The target is a restriction endonuclease, a DNA-cutting enzyme, from Rufibacter tibetensis; the sequence may be just one domain. The binder, an antibody Fv, meets it at a largely helical site bordered by a strand and loops.

Target: MAKRIRKKEESADPVCALCEREVGFTTLHHLVPREEGGKHGPTAPLCQPCHSTIHLTFTNKELAVLYNSIPALREAEELQKYLHWVRTKRLDKITNRRGKRK

Starting binder: VH: EVQLVESGGGLVQPGGSLRLSCVASGLTPDNPNVSWVRQAPGKGLEWVSAIIGSDALTYYSDSVKGRFTISRDSSMNTLYLQMDSLRVEDTAVYFCARIGDFPGVPGLEKPGLFDYWGQGTLVTVSS VL: QSVVTQPPSVSAAPGQKVTISCSGGSFDDDFVTVSWYQQLPGTAPKLLIYDNNKRPSGIPDRFSGSKSGTSATLDITGLQTGDEADYYCGTVDFDDFSGVFGGGTKLTVL

Folding the sequences together gives this model.
């Protein structure tokens, strides 16, 4: 179960470690998945789209061995189209009527 | 070979509760990504809920938020859909379906969501 | 968030070609992909096309898909009576990871 990070009171919105956008909330990604022994290891706060996308893109073994850091994830060829898409869509947020959150 | 088997369907009165199970075989912990999709009699497919990744990220359609809870046991091979405050409109065959693996480069576009489906379990909500 | 629409029915004779359309505002985004599902009477859906135009193993090449602009299509050639089924297009909205299906198209082979 993903750990949800919420800013208390009037603090600034959290920042997704992968796409670097300010978002409404983040969940904690275990850099080494729990199934690969990372239950007590380091985590990074990711927005839901980024968090889901890495688990849909990579196996737990690939995450544990090849993509166990945010810089490695940012450089992954498999994520470049996604990262371009998510950053571009955020910048056009006011002109885009996609989903309930826009 | 991937196989998904749903169970737990049945007849229940409005306002009642029911828990569906989906037992997956041939899946490894490396792809724990599953959705529930339902189909009312004579109607089309409707996405219900999904659980994604080792951190168990959960998603719900607006029609079931607050009433349904998706979960996964610690072994990662059994998925549940807890359905509370059931309504007549929830009457449907409920399928569990695997969310398919995503390809690498150059085919970074994602595959279709539902590459394996169970046979479904019928939930009837009737007074 | 986007609405995905399909015609409610199409029909064609055995041996002919049929095209089933599917439209969605989000389809204009190159990142968004479309899948197609076949549901034979009384059975679970089966993945037919993914990533706009790719076939899983075991799906014959007389089934093909495409996406252009806000439209996607499924083409079926050499129609057989066993192709009578409901056909659904689908996609995912990665902002909130919701699945979206079209309303389905009933194919009748006359």
């Amino acid at each position: 179960m993903a750990k949800r990070i919420r800013k208390k009171e009037e603090s600034a919105d959290p920042v997704c470690a992968l796409c670097e956008r300010e978002v409404g909330f983040t969940t904690l990604h275990h850099l080494v998945p729990r199934e690969e022994g990372g239950k007590h290891g380091p985590t990074a706060p990711l927005c839901q789209p980024c968090h889901s996308t890495i688990h849909l893109t990579f196996t737990n073994k690939e995450l544990a061995v090849l993509y166990n850091s945010i810089p490695a994830l940012r450089e992954a060829e498999e994520l470049q189209k996604y990262l371009h898409w998510v950053r571009t869509k955020r910048l056009d947020k006011i002109t885009n009527r996609r989903g309930k959150r826009k | 070979e991937v196989q998904l088997v749903e169970s737990g369907g049945g007849l229940v009165q409005p306002g009642g509760s029911l828990r569906l199970s989906c037992v997956a075989s041939g899946l490894t912990p490396d792809n724990p990504n599953v959705s529930w999709v339902r189909q009312a009699p004579g109607k089309g497919l409707e996405w219900v809920s999904a659980i994604i990744g080792s951190d168990a990220l959960t998603y719900y359609s607006d029609s079931v938020k607050g009433r349904f809870t998706i979960s996964r046991d610690s072994s990662m091979n059994t998925l549940y859909l807890q359905m509370d405050s059931l309504r007549v409109e929830d009457t449907a065959v409920y399928f569990c379906a695997r969310i398919g693996d995503f390809p690498g480069v150059p085919g970074l576009e994602k595959p279709g969501l539902f590459d394996y489906w169970g046979q479904g379990t019928l939930v009837t909500v009737s007074s | 968030q986007s609405v995905v629409t399909q015609p409610p029915s199409v029909s064609a004779a055995p041996g002919q070609k049929v095209t089933i359309s599917c439209s969605g505002g989000s389809f204009d985004d190159d990142f968004v992909t479309v899948s197609w599902y076949q549901q034979l009477p009384g059975t679970a859906p089966k993945l037919l096309i993914y990533d706009n135009n790719k076939r899983p193993s075991g799906i014959p090449d007389r089934f093909s898909g495409s996406k252009s602009g806000t439209s996607a299509t499924l083409d079926i050639t050499g129609l057989q009576t066993g192709d009578e089924a409901d056909y659904y297009c689908g996609t995912v909205d990665f902002d909130d990871f919701s699945g979206v299906f079209g309303g389905g198209t009933k194919l009748t082979v006359l």

All structures and binding effects here come from prediction, not laboratory testing. H: and L: mark the binder's heavy and light chains, each numbered sequentially; unprefixed residues are the target's. Each mutant is compared with the parent sequence, the best design so far.

## Mutant 1

H:L57 in CDR-H2 rests against T27, H51 and S52; L:D95 in CDR-L3 grazes P49 and W85. With L to K at position H:57 and D to I at L:95, would binding strengthen?

Result: No, it is predicted to weaken sharply, with no reliable pose. Charging a packed position may be costly, but either substitution could be responsible.

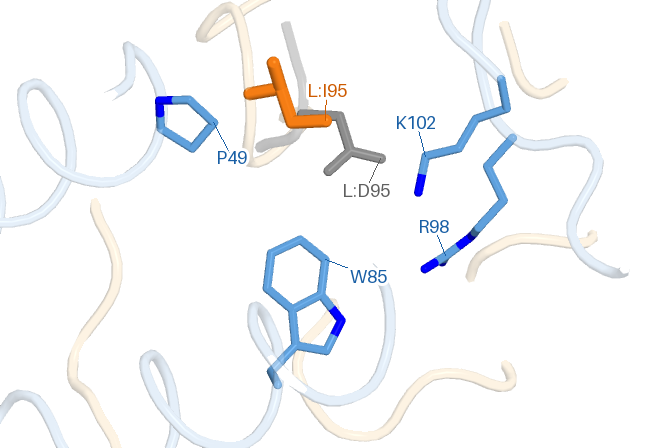
D to I at L:95 on the parent's pose near P49 and W85, with the old side chain gray, the new orange and target residues blue. Dashes in these pictures mark polar contacts in a single prediction; the text follows the consensus of the predictions, so the two can differ.

## Mutant 2

H:I52 in CDR-H2 lies against S52 and L56. Would you expect I to E here to help engagement?

Result: No, it should hinder it severely, by prediction. No dependable pose emerges; a carboxylate probably suits greasy L56 poorly.

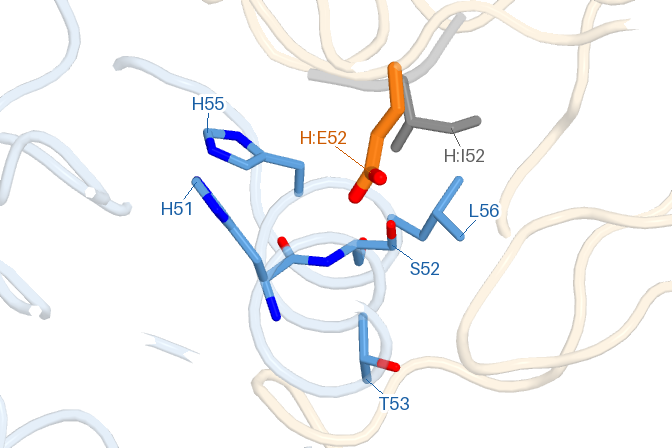
I to E at H:52 on the parent's pose, near S52 and L56.

## Mutant 3

H:G53 in CDR-H2 brushes H55. Should G to I be avoided?

Result: Yes, predicted binding drops steeply, and placement becomes uncertain. Branching close to the backbone may strain this loop.

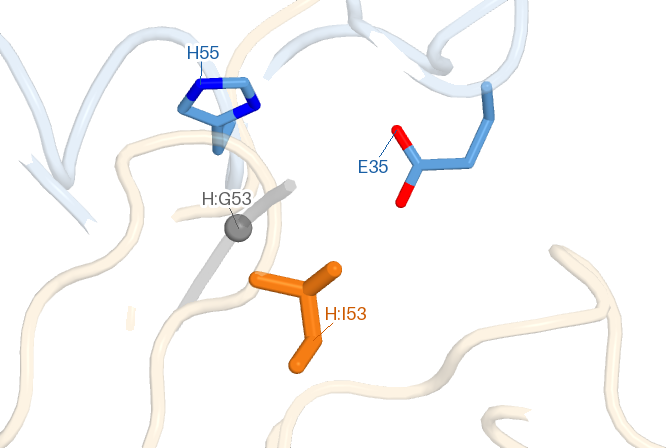
G to I at H:53 on the parent's pose, near E35 and H55.

## Mutant 4

H:G104 in CDR-H3 skims E78, as H:G53 does H55. How would binding shift with G to Y at H:53 and G to K at H:104?

Result: Predicted binding hardly moves. In a shifted pose, H:Y53 contacts H55 and hydrogen-bonds to E35, while H:K104 grazes T59. H:D55 loses its bonds to H30 and H51, perhaps cancelling the gain. Bulk alone apparently does not explain mutant 3.

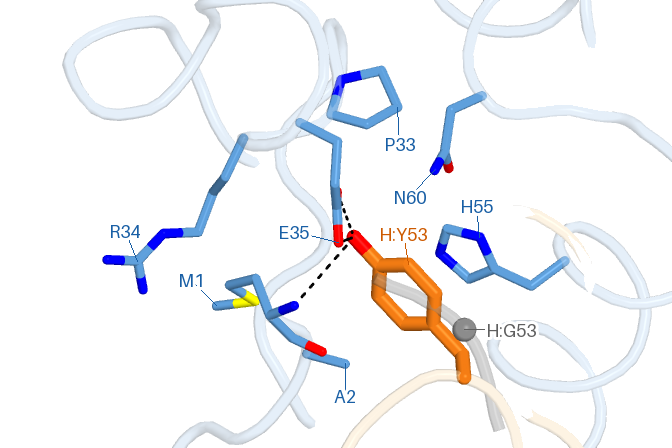
G to Y at H:53, near E35 and H55.

## Mutant 5

H:S54 in CDR-H2 lightly touches P33, R34, E35, H55 and N60. With S to H, would binding strengthen?

Result: No, modelled binding is far weaker, without a trustworthy pose. The ring may not fit among these neighbors.

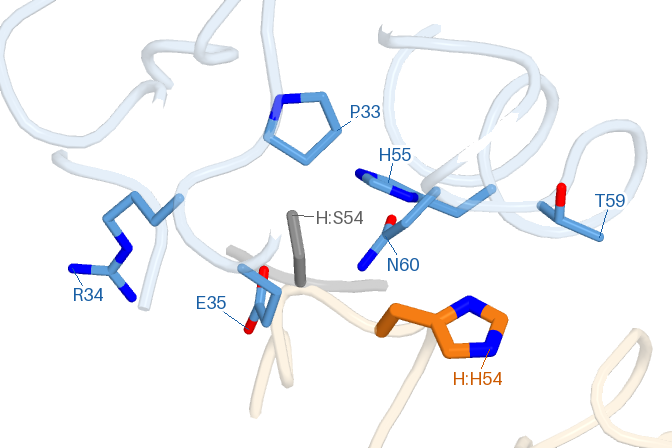
S to H at H:54, near R34, E35, H55 and N60.

## Mutant 6

In CDR-H3, H:L108 leans on E78 and H:K110 brushes T57. Would you expect L to R at H:108 with K to Y at H:110 to help?

Result: No, predicted engagement suffers badly. Arginine might seem suited to E78, but no convincing pose forms, and the substitutions' effects cannot be separated.

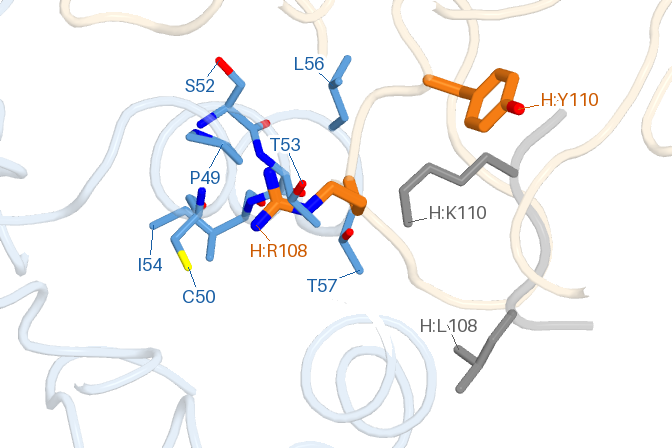
L to R at H:108 and K to Y at H:110 on the parent's pose, near P49, L56 and T57.

## Mutant 7

L:F31 in CDR-L1 nestles against K81, Y82 and W85; L:D93 in CDR-L3 has no lasting contact. Should F to G at L:31 with D to L at L:93 be avoided?

Result: Yes, predicted binding falls heavily, leaving the pose unresolved. Lost aromatic packing is a plausible cause, though L:93 could contribute.

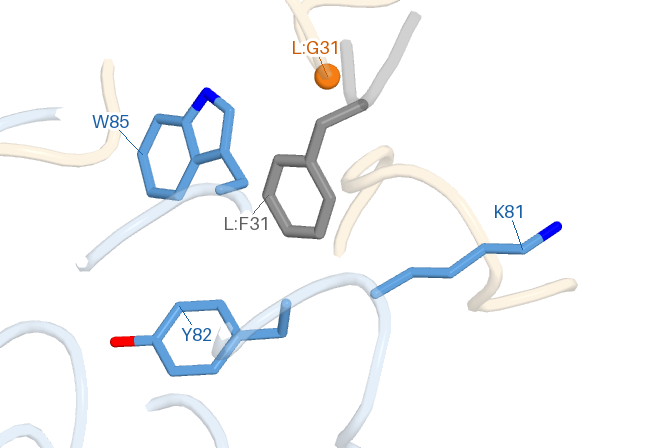
F to G at L:31, near K81, Y82 and W85.

## Mutant 8

The backbone of H:P29 in CDR-H1 hydrogen-bonds to N60. How would binding shift with P to T?

Result: It would probably not shift, the prediction suggests. Threonine makes no lasting contact and some CDR-H3 packing disappears, so these interactions seem dispensable.

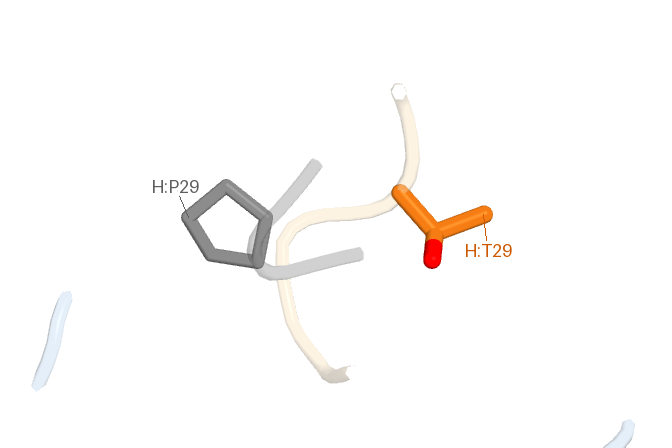
P to T at H:29, the parent laid onto the new pose, with no target residue close enough to draw.

## Mutant 9

L:D96 in CDR-L3 has no regular target partner. With D to N, would binding strengthen?

Result: No, predicted binding stays about level. Asparagine also lacks a partner, and the pose shifts, trading contacts elsewhere. This charge seems unimportant.

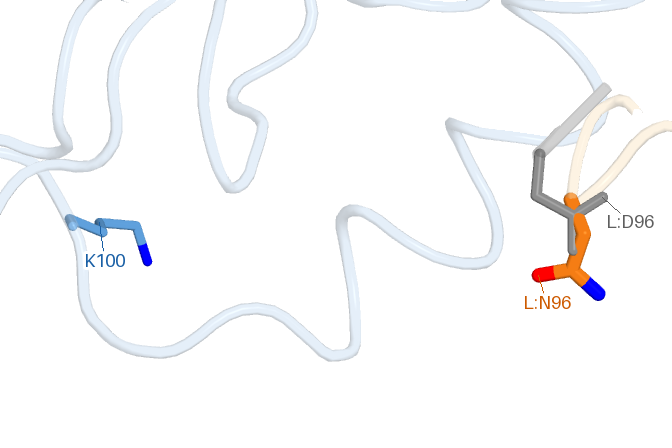
D to N at L:96, near K100.

## Mutant 10

H:S54 sits lightly against P33 through E35, H55 and N60. Would you expect S to G to help?

Result: No, engagement is predicted to decline. Glycine keeps most of these light touches, but H:L57 leaves S52 and H:I99 leaves L56, despite new H:D55 bonds. Serine may steady the loop without crowding it.

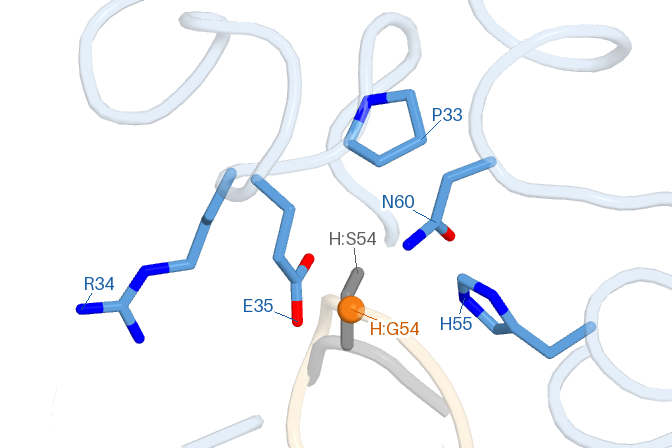
S to G at H:54, near R34, E35, H55 and N60.

## Mutant 11

Neither H:A56 in CDR-H2 nor H:P111 in CDR-H3 steadily touches the target. Should A to D at H:56 with P to L at H:111 be avoided?

Result: No, the pair boosts predicted binding and joins the parent sequence. H:D56 approaches the oppositely charged R34, while H:L111 adds hydrophobic contact with L56. The pose shifts: H:T58 bonds to Q48, H:L108 reaches P49, and H:F102 leaves L56. Either substitution could be helping.

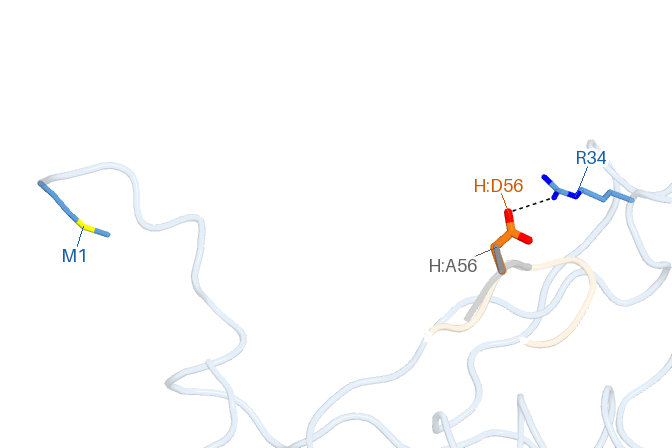
A to D at H:56, near M1 and R34.

## Mutant 12

H:G107 in CDR-H3 skims T53, L56 and T57. How would binding shift with G to I?

Result: It is predicted to weaken greatly. Isoleucine presses against those same residues, but H:I99 loses L56 and H:N33 its bond to H55's backbone. The side chain may wedge the surfaces apart.

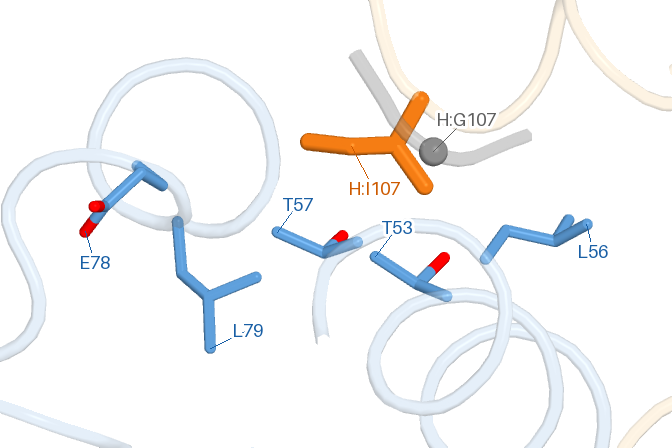
G to I at H:107, near T53, L56 and T57.

## Mutant 13

L:F94 in CDR-L3 rests on W85. With F to I, would binding strengthen?

Result: Yes, predicted binding strengthens, and the parent sequence takes this substitution. Isoleucine keeps W85 and reaches K89, while L:F97 also meets W85. The smaller hydrophobic group may allow closer seating, outweighing lost CDR-H1 contacts with K61 and H55.

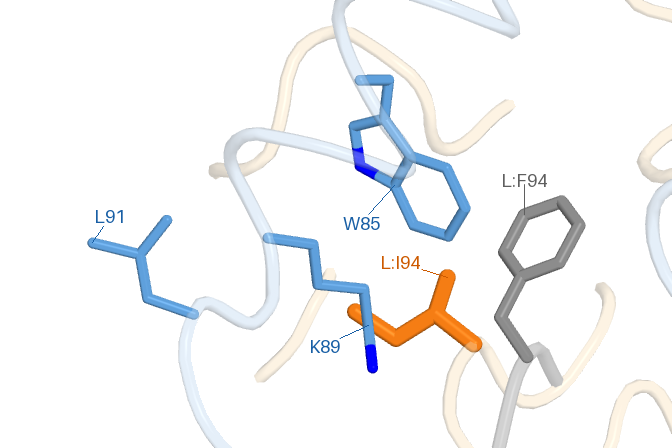
F to I at L:94, near W85 and K89.

## Mutant 14

H:P32 in CDR-H1 makes no lasting contact. Would you expect P to N to help?

Result: No, modelled engagement seems unaffected. The new amide finds no steady partner, so proline stays.

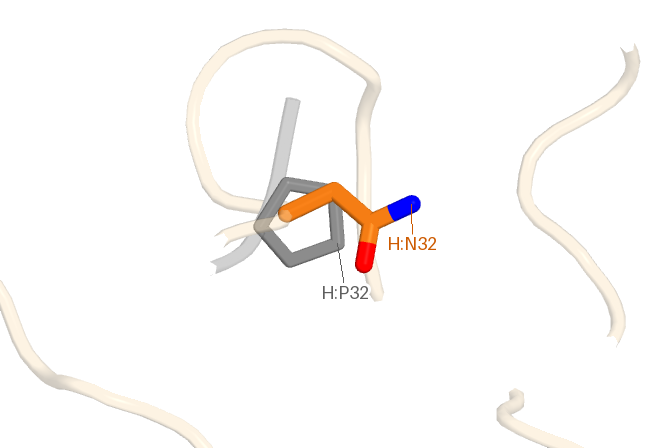
P to N at H:32, with no target residue close enough to draw.

## Mutant 15

Like H:P32, H:V34 in CDR-H1 has no steady target contact. Should P to N at H:32 with V to M at H:34 be avoided?

Result: No, predicted binding rises, and both enter the parent sequence. H:N32 now hydrogen-bonds to E35 and N60, and H:D30 gains contact with N60 and K61's backbone. Methionine makes no steady contact, but since asparagine alone was neutral, it may reposition the loop. It is never tested alone.

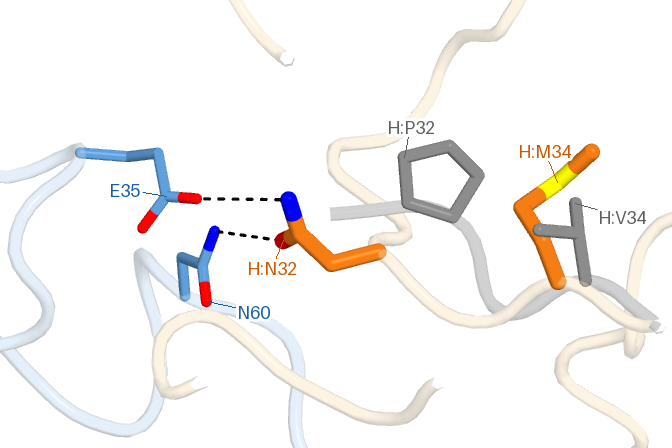
P to N at H:32 and V to M at H:34, with E35 and N60.

## Mutant 16

H:I52 contacts S52 and L56; H:D55 in CDR-H2 hydrogen-bonds to H30 and H51 and salt-bridges R34. How would binding shift with I to L at H:52 and D to Q at H:55?

Result: Predicted binding weakens drastically. Leucine keeps isoleucine's partners, while neutral glutamine retains the H30 bond but loses the H51 bond and the salt bridge. That makes the missing charge the likelier cause, though leucine's shape may matter too.

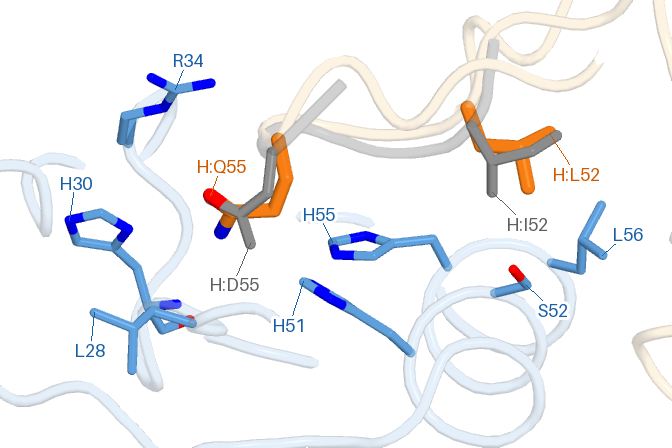
I to L at H:52 and D to Q at H:55, near H30, R34, H51 and L56.

## Mutant 17

H:G53 grazes H55, and H:G107 grazes T53, L56 and T57. With G to S at H:53 and G to N at H:107, would binding strengthen?

Result: No, it is predicted to weaken. Serine meets H55, and asparagine contacts T53 and hydrogen-bonds to T57, but H:D30 loses N60 and K61. Crowding at H:107 would fit mutant 12, although serine may share the blame.

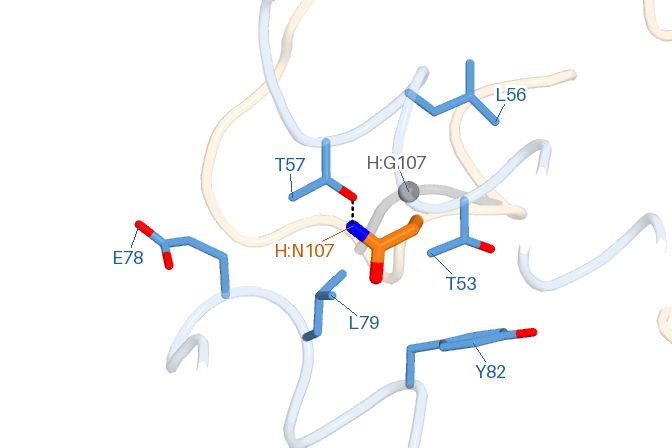
G to N at H:107, near T53, L56 and T57.

## Mutant 18

H:D30 in CDR-H1 touches T59 and N60 and bonds to K61's backbone, but lies near the like-charged E36. Would you expect D to S to help?

Result: No, predicted engagement is about unchanged. Serine makes no lasting contact; relief from repulsion may offset the lost interactions.

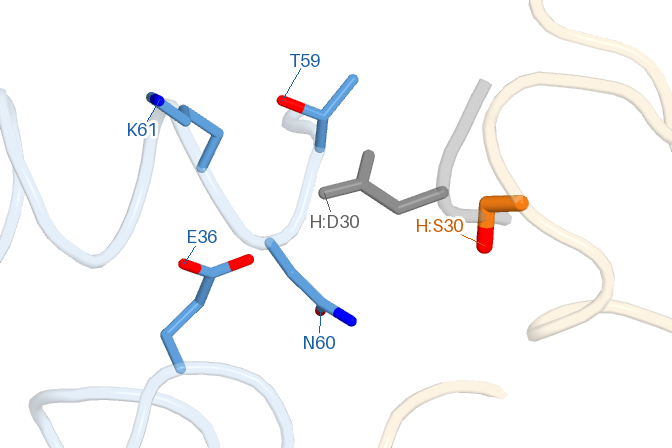
D to S at H:30, near E36, T59, N60 and K61.

## What the target wants

The best design is mutant 15, predicted to bind far better than the start, with a confidently modelled interface. It carries P to N at H:32, V to M at H:34, A to D at H:56, P to L at H:111 and F to I at L:94.

Final binder: VH: EVQLVESGGGLVQPGGSLRLSCVASGLTPDNNNMSWVRQAPGKGLEWVSAIIGSDDLTYYSDSVKGRFTISRDSSMNTLYLQMDSLRVEDTAVYFCARIGDFPGVPGLEKLGLFDYWGQGTLVTVSS VL: QSVVTQPPSVSAAPGQKVTISCSGGSFDDDFVTVSWYQQLPGTAPKLLIYDNNKRPSGIPDRFSGSKSGTSATLDITGLQTGDEADYYCGTVDIDDFSGVFGGGTKLTVL

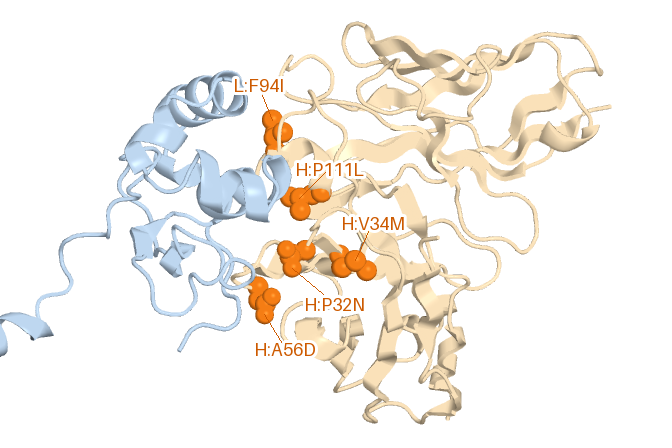
The final complex, target pale blue and binder pale orange, with substituted side chains as orange spheres.

The predictions favor hydrophobic side chains around L56, notably H:I52 and H:L111, and on the P49, Y82 and W85 surface, covered by H:L108, L:F31, L:I94 and L:F97. H:L57 and H:Y59 cover S52. Polar areas suit complementary partners: acidic H:D55 for H30, H51 and R34, L:D95 for K89, and H:N32, accompanied by H:M34, for E35 and N60. Several of these preferences rest on paired substitutions or modelled contacts alone.

The predictions also favor serine at H:54 and glycine at H:107, and disfavor isoleucine at H:53, glutamate at H:52 and, less certainly, neutralizing H:55 or stripping the ring from L:31. H:29, H:30 and L:96 tolerate the substitutions tried. Avoid adding side chains merely to gain contacts, since they can cost interactions elsewhere.